Target, the pyrroloquinoline quinone biosynthesis peptide chaperone PqqD from Pseudomonadota: MDNESSAPDQPTLHRAFHVNSHYRLQWEEAQQCHVLLYPEGMVRLSATATEILQRCLEPVTLSALVTRLCAAFADAPADVIAQDVEEFVADALQQGWLVDAG

Starting minibinder, 91 residues: MKFKIPKISKEYAKMINFFMSKYGFGSKEIEIVKLEDSKLPFVFKFEGSDVWYYVFVDKYGNEHINRITLEEALKLLPKGEPYKVELEVEN

This is the structural model for those sequences.
């Protein structure tokens, strides 16, 4: 049963997501960066996008993801990390890079 | 008087060459159509192919090569003429 209630109910606060299997996240030695590969193209990832997406290879909630990134990047203000990650994840879900965990 | 369109940057040529090597295209030439005055975005296709690609940088700094349909490419084809660029292969 799909919990597709579109109102901002409580299940969306704990909704997990992960990198869409349509994409393959991998390091490319020739490019010296991580890439997302898919049948229709590719993306050369920024360092920031890589750090976020690497932590989304297994299902993760937004709150857990932010907590892990804040722990990993303690030199950056936690509220800035949270805002940037939230924006990135929202865009990634809309683009289909991330999908809700089934 | 002829106007010579500059070659694409070394970084983007390297990215496209990697993309070509990954997807098995045999051509070493591309047709580039720039959509704006900046280096990006632009569209290209490999010589001998009817498949067009759109190259851009998103607001997060990620660099994209996305396949687009011929219809989408035709809507994006500019007022100027496309030009061929020979990719420099670094081996």
């Amino acid at each position: 049963m799909d919990n597709e209630s579109s109102a901002p109910d409580q299940p969306t606060l704990h909704r997990a997501f992960h990198v869409n299997s349509h994409y393959r996240l991998q390091w490319e030695e020739a490019q010296q960066c991580h890439v997302l590969l898919y049948p229709e193209g590719m993306v050369r990832l920024s360092a920031t996008a890589t750090e976020i997406l690497q932590r989304c290879l297994e299902p993760v909630t937004l709150s857990a993801l932010v907590t892990r990134l804040c722990a990993a990047f303690a030199d950056a203000p936690a509220d800035v990390i949270a805002q940037d990650v939230e924006e990135f994840v929202a865009d990634a879900l809309q683009q289909g890079w991330l999908v809700d965990a089934g | 008087m002829k106007f010579k369109i500059p070659k694409i940057s070394k970084e983007y040529a390297k990215m496209i060459n990697f993309f070509m090597s990954k997807y098995g295209f045999g051509s070493k030439e591309i047709e580039i159509v720039k959509l704006e005055d900046s280096k990006l975005p632009f569209v290209f296709k490999f010589e001998g192919s009817d498949v067009w690609y759109y190259v851009f940088v998103d607001k997060y700094g990620n660099e994209h090569i996305n396949r687009i349909t011929l219809e989408e490419a035709l809507k994006l084809l500019p007022k100027g003429e496309p030009y061929k660029v020979e990719l420099e292969v670094e081996n």

The site centers on the target's G41–R44 strand and its flanking loops. Binder strand 4 pairs with this stretch through backbone hydrogen bonds. Binder helix 1 lies over target E28, Q31, L37 and M42, while a binder loop carrying K59 and Y60 meets helical target residues E87, F88 and D91.

Every structure and outcome here comes from a computed prediction, not a lab measurement. Each trial makes one mutation in the binder and is compared with the template, the best design so far.

Trial 1. Benchmarked against the template, the N66I variant ranks about equally for predicted binding. On strand 4, asparagine donates or accepts a hydrogen bond at target Y38, whereas isoleucine rests against Y38 and E40. Nonpolar contact seems a fair exchange for the polar one.

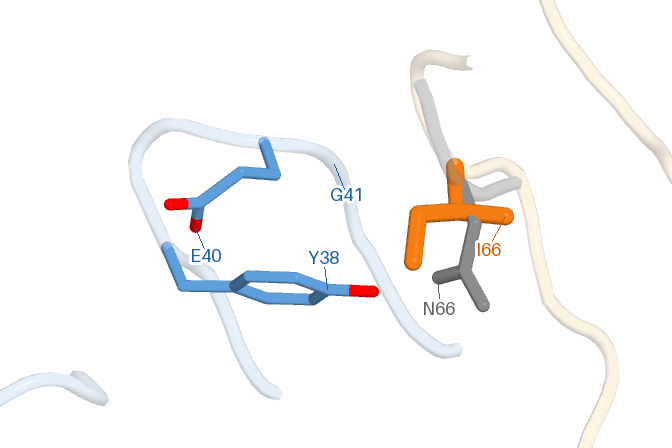
N66I beside target Y38, E40 and G41, with the old side chain gray, the new one orange and target residues blue. The close-ups each come from a single predicted structure, whose polar contacts are dashed; a bond that most other predictions lack is treated as absent in the text.

Trial 2. For Y60F, the predicted direction of binding is flat. The loop tyrosine hydrogen-bonds to target D91 and the E87 backbone, and through its own backbone to S46. Phenylalanine loses these bonds, and binder K59 loses its salt bridge to D91, but the ring lies against E87, F88 and D91. The ring may matter more than the hydroxyl.

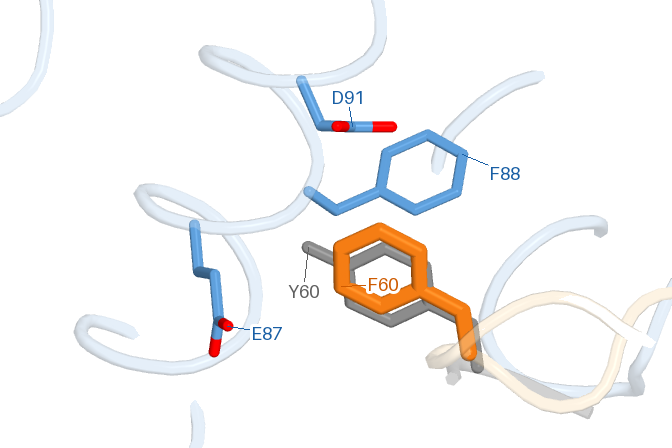
Y60F with target E87, F88 and D91.

Trial 3. The binder carrying I65F is predicted to match the template. Both strand 4 residues pair with the backbone of target M42 and touch its side chain. Nearby contacts shuffle, with binder Y23 losing its bond to the Y38 backbone, but the larger side chain appears to fit.

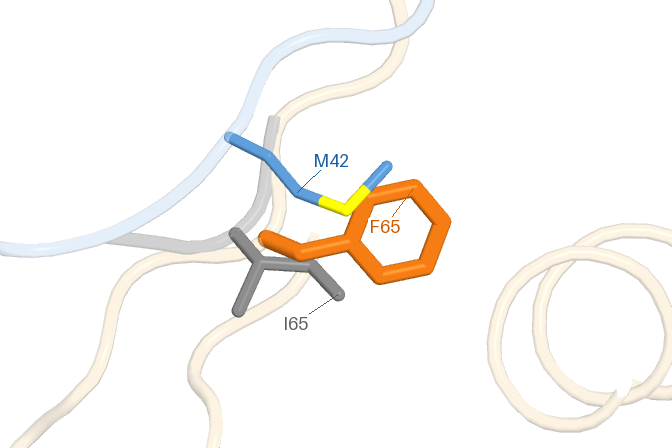
I65F next to target M42.

Trial 4. The sequence containing R67E is expected to bind about as tightly as the template. Despite the charge reversal beside target E40, this strand 4 position keeps its backbone pairing and contact with that residue. Binder E11 also gains a salt bridge to target R44. The pairing needs no particular side chain, which may explain the tolerance.

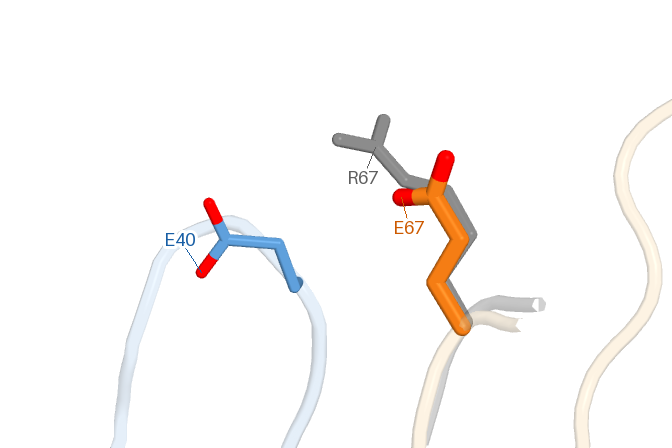
R67E next to target E40.

Trial 5. Against the template, D58E ranks level for predicted binding. Aspartate on strand 3 only grazes target W97, and the longer glutamate, with the same charge, does no more.

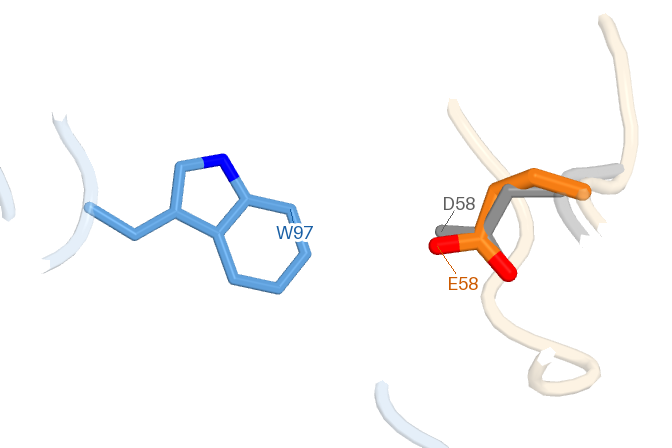
D58E near target W97.

Trial 6. H64W moves predicted binding neither up nor down. Histidine on strand 4 sits against target V43 and W97, and tryptophan keeps both partners, while binder E63 adds contact with R44. This hydrophobic patch accepts a larger ring without evident reward.

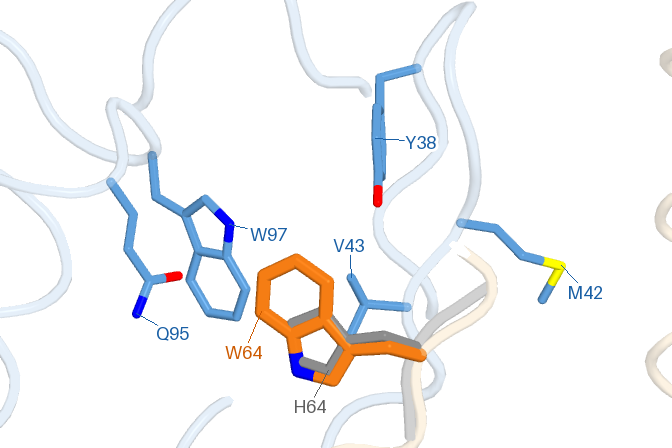
H64W among target Y38, M42, V43, Q95 and W97.

Trial 7. Carrying F19E, the binder underperforms the template in predicted binding. Phenylalanine on helix 1 covers target G41 and M42. Glutamate keeps M42 and hydrogen-bonds to Q31, but leaves G41 and brings its negative charge close to E28. Binder F18 also loses E28, Q31 and M42. Charge repulsion and disrupted hydrophobic contact probably both contribute.

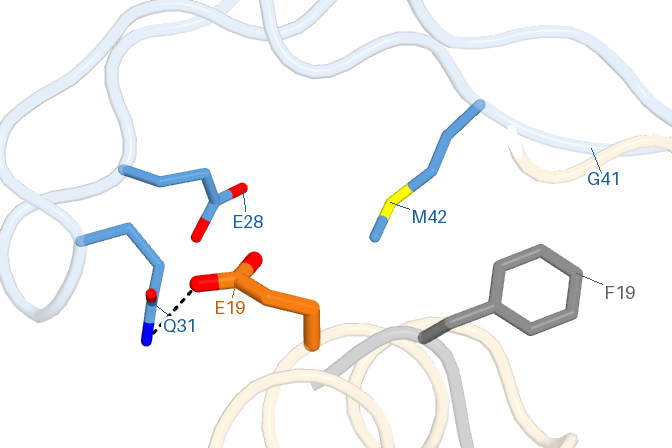
F19E with target E28, Q31, G41 and M42.

Trial 8. The E63L sequence is modelled as binding with essentially unchanged tightness. Glutamate on strand 4 forms a salt bridge with target R44. Leucine instead leans on that arginine and keeps the backbone pairing, while binder M15 gains contact with M42. The salt bridge appears replaceable.

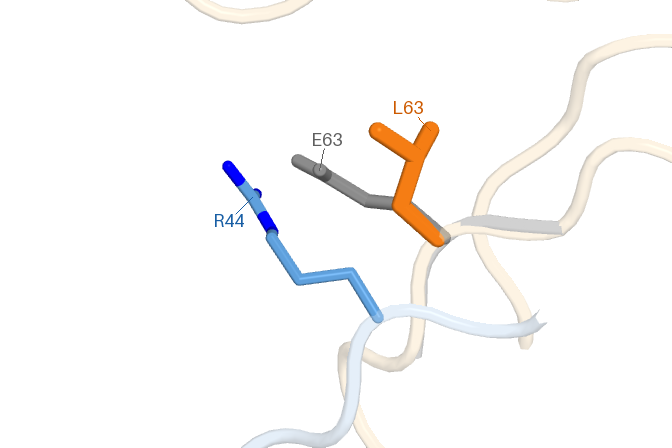
E63L next to target R44.

Trial 9. Benchmarked against the template, F18K ranks lower for predicted binding. The helix 1 phenylalanine lies across target E28, Q31 and M42, whereas lysine finds no lasting partner, even with acidic E28 nearby. Uncovering this surface is the likely cost.

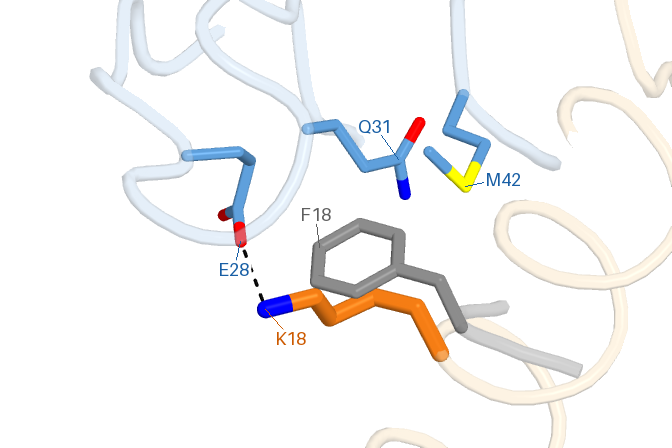
F18K with target E28, Q31 and M42.

Trial 10. For L77R, the predicted direction of binding is upward. Neither leucine nor arginine at this loop position makes sustained contact with the target, so the contacts do not explain the gain. An effect on the binder's own fold or overall charge is possible but untested. L77R enters the template.

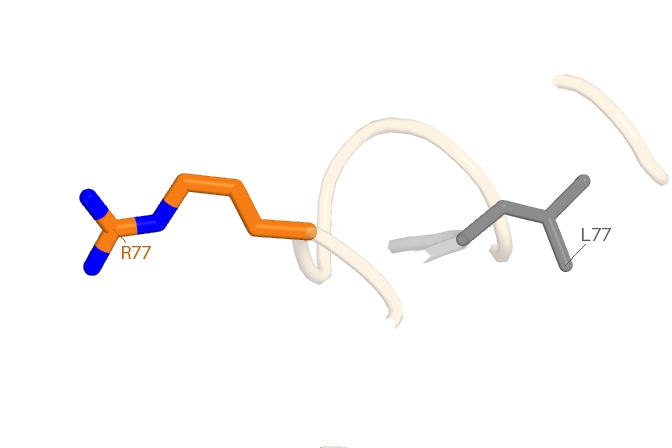
L77R, with the old binder laid onto the new pose and no target residue close enough to draw.

Trial 11. The binder carrying K14L is predicted to perform on a par with the new template. Lysine and leucine on helix 1 both merely brush target Q31, so the added hydrophobicity has little to cover. Binder F18 loses its contact with Q31 at no apparent cost.

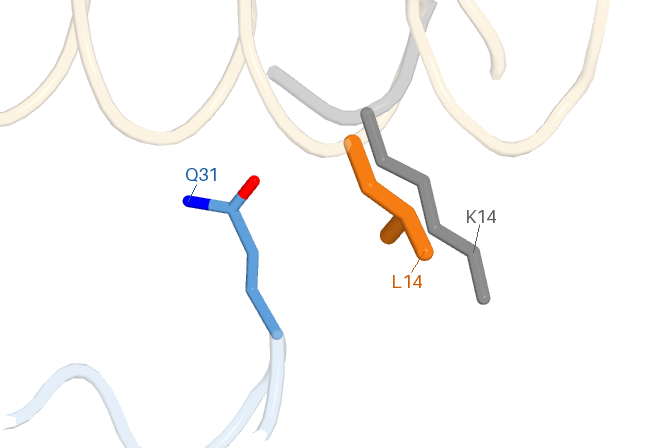
K14L near target Q31.

Trial 12. The sequence containing F18L is expected to bind the target more tightly. Leucine keeps the phenylalanine's partners, target E28, Q31 and M42. Around it, binder K22 gains close contact with E28, Y23 with G41 and N66 with Y38, while M15 leaves R44. A smaller side chain that is still hydrophobic may let helix 1 settle more snugly. F18L joins L77R in the template.

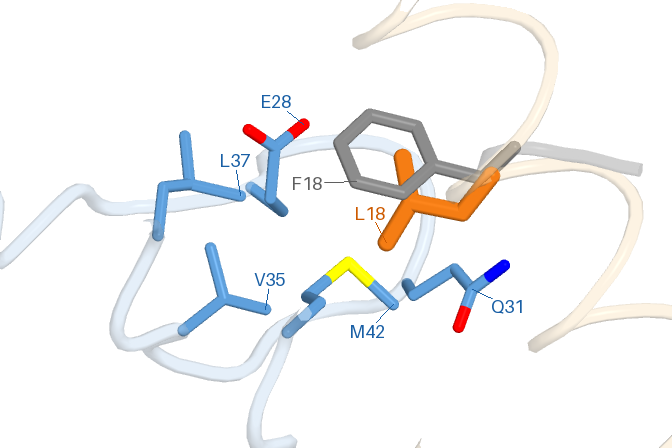
F18L among target E28, Q31, V35, L37 and M42.

Trial 13. Against the template, the F19M variant ranks lower for predicted binding. Methionine still reaches target M42 but not G41, and the contacts that K22, Y23 and N66 gained with F18L disappear. Glutamate also left G41 uncovered, so hydrophobicity alone seems insufficient here. A flat ring may suit the backbone surface that glycine exposes.

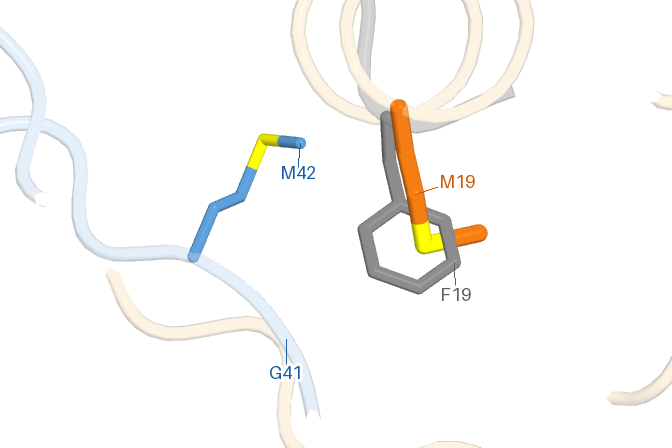
F19M with target G41 and M42.

Trial 14. V57I leaves the direction of predicted binding flat. Neither side chain on strand 3 engages the target. Elsewhere, binder K14 comes near the like-charged target R44 and Y23 loosens its contact with G41, without a clear penalty.

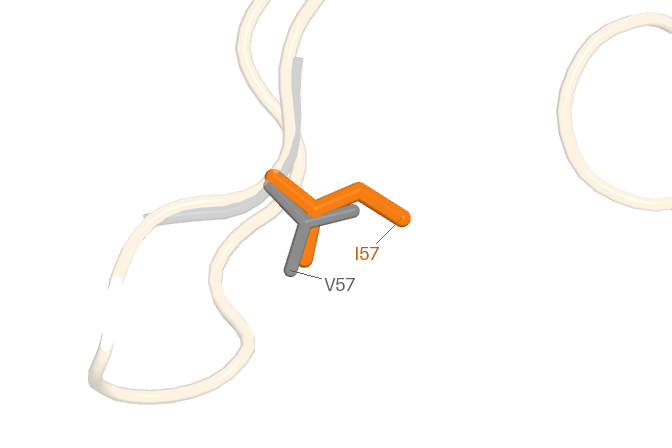
V57I, with no target residue close enough to draw.

Trial 15. Carrying Y23F, the binder matches the template in predicted binding. The helix 1 tyrosine touches target L37 and G41 and hydrogen-bonds to the backbone of Y38 and G41. Phenylalanine retains only the contact with G41. As at position 60, the hydroxyl looks dispensable when a ring remains.

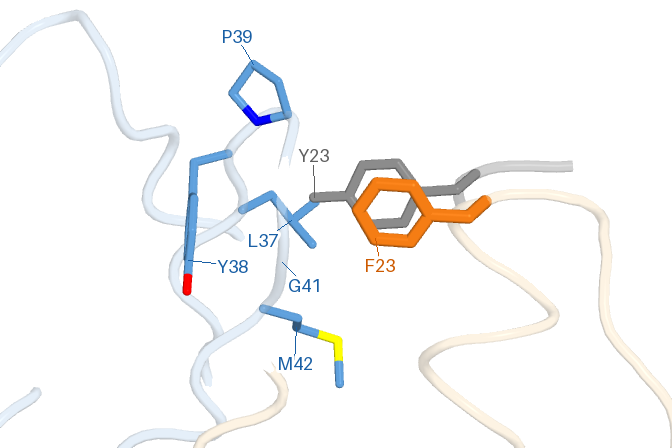
Y23F among target L37, Y38, P39, G41 and M42.

Trial 16. The Y60W sequence is modelled as binding about as tightly as the template. Tryptophan keeps the hydrogen bonds to target S46 and D91 and the contacts with E87 and F88. It reaches D84 but gives up the bond to the E87 backbone. Each aromatic residue tried seems to serve this helical surface similarly.

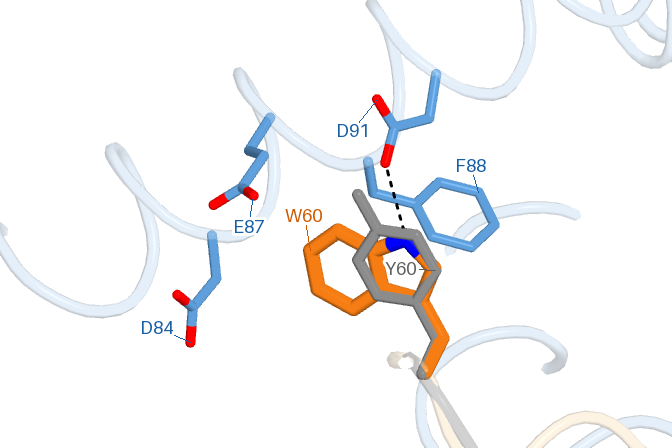
Y60W with target D84, E87, F88 and D91.

Trial 17. Benchmarked against the template, L18N ranks lower for predicted binding. Asparagine, similar in size to leucine, hydrogen-bonds to target E28 and Q31 but loses M42. Binder Y23 and N66 also lose close contact with G41 and Y38, respectively. Together with F18K, this suggests that position 18 needs nonpolar contact with M42, which new hydrogen bonds do not replace.

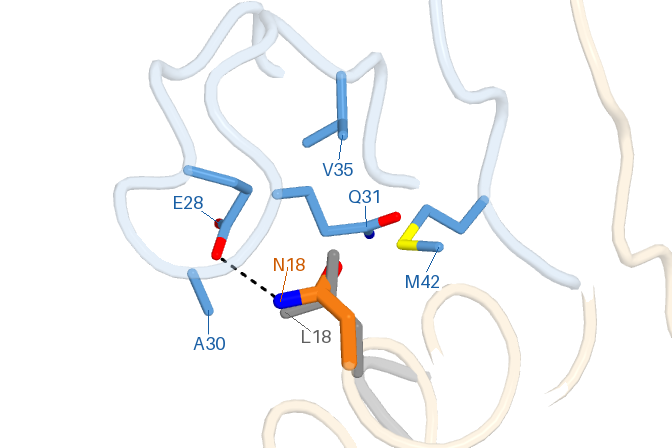
L18N among target E28, A30, Q31, V35 and M42.

Trial 18. For K22M, the predicted direction of binding is downward. Lysine on helix 1 lays its chain against target E28 and L37 and forms a salt bridge with E28. Methionine keeps both contacts but cannot pair with the charge, and binder Y23 loosens against G41. The lost salt bridge is the likeliest cause.

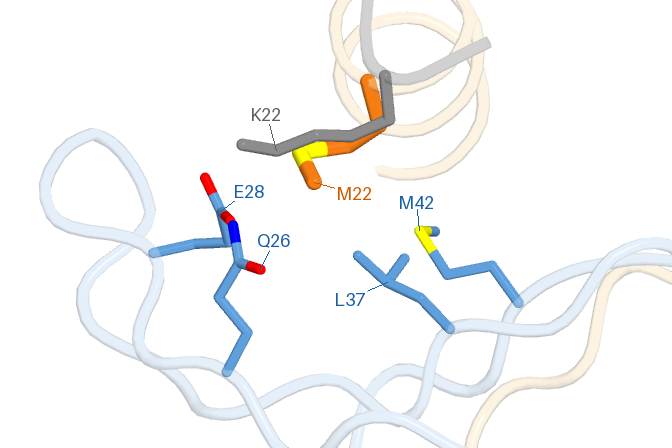
K22M with target Q26, E28, L37 and M42.

The best design overall carries L77R and F18L. It ranks far above the start for predicted binding, and its interface is modelled with confidence.

Final sequence: MKFKIPKISKEYAKMINLFMSKYGFGSKEIEIVKLEDSKLPFVFKFEGSDVWYYVFVDKYGNEHINRITLEEALKLRPKGEPYKVELEVEN

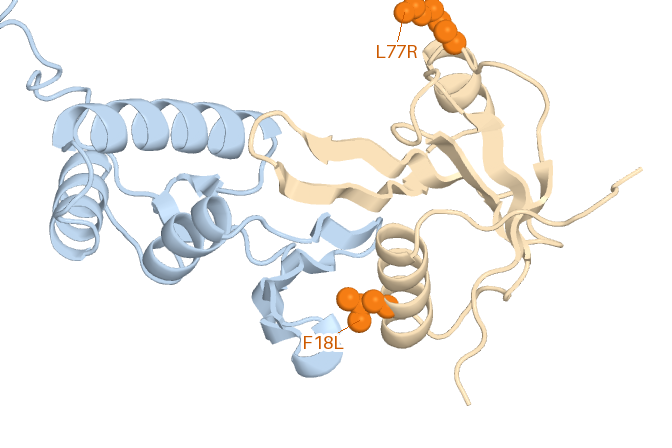
The whole final complex, with the target pale blue, the binder pale orange and the side chains that differ from the start as orange spheres.

For this target, the predictions favor a binder that pairs a strand with target E40, M42 and R44 and covers the surface around M42 with a helix. That helix holds the most selective positions tried. Binder position 18 favors a hydrophobic side chain, with leucine ahead of phenylalanine. Position 19 favors phenylalanine over target G41 and M42, and position 22 favors a lysine that can pair with target E28. The predictions argue against lysine or asparagine at 18, glutamate or methionine at 19, and removing the positive charge at 22.

The rest of the modelled interface is more forgiving. Position 23 accepts tyrosine or phenylalanine over target G41, and position 60 accepts either of these or tryptophan against target E87 and F88. Binder positions 63 to 67 each tolerate the substitution tried, with the backbone pairing intact, so extra bulk or hydrophobicity there brings no predicted gain. Away from the interface, arginine is favored over leucine at binder position 77, for reasons the contacts leave open.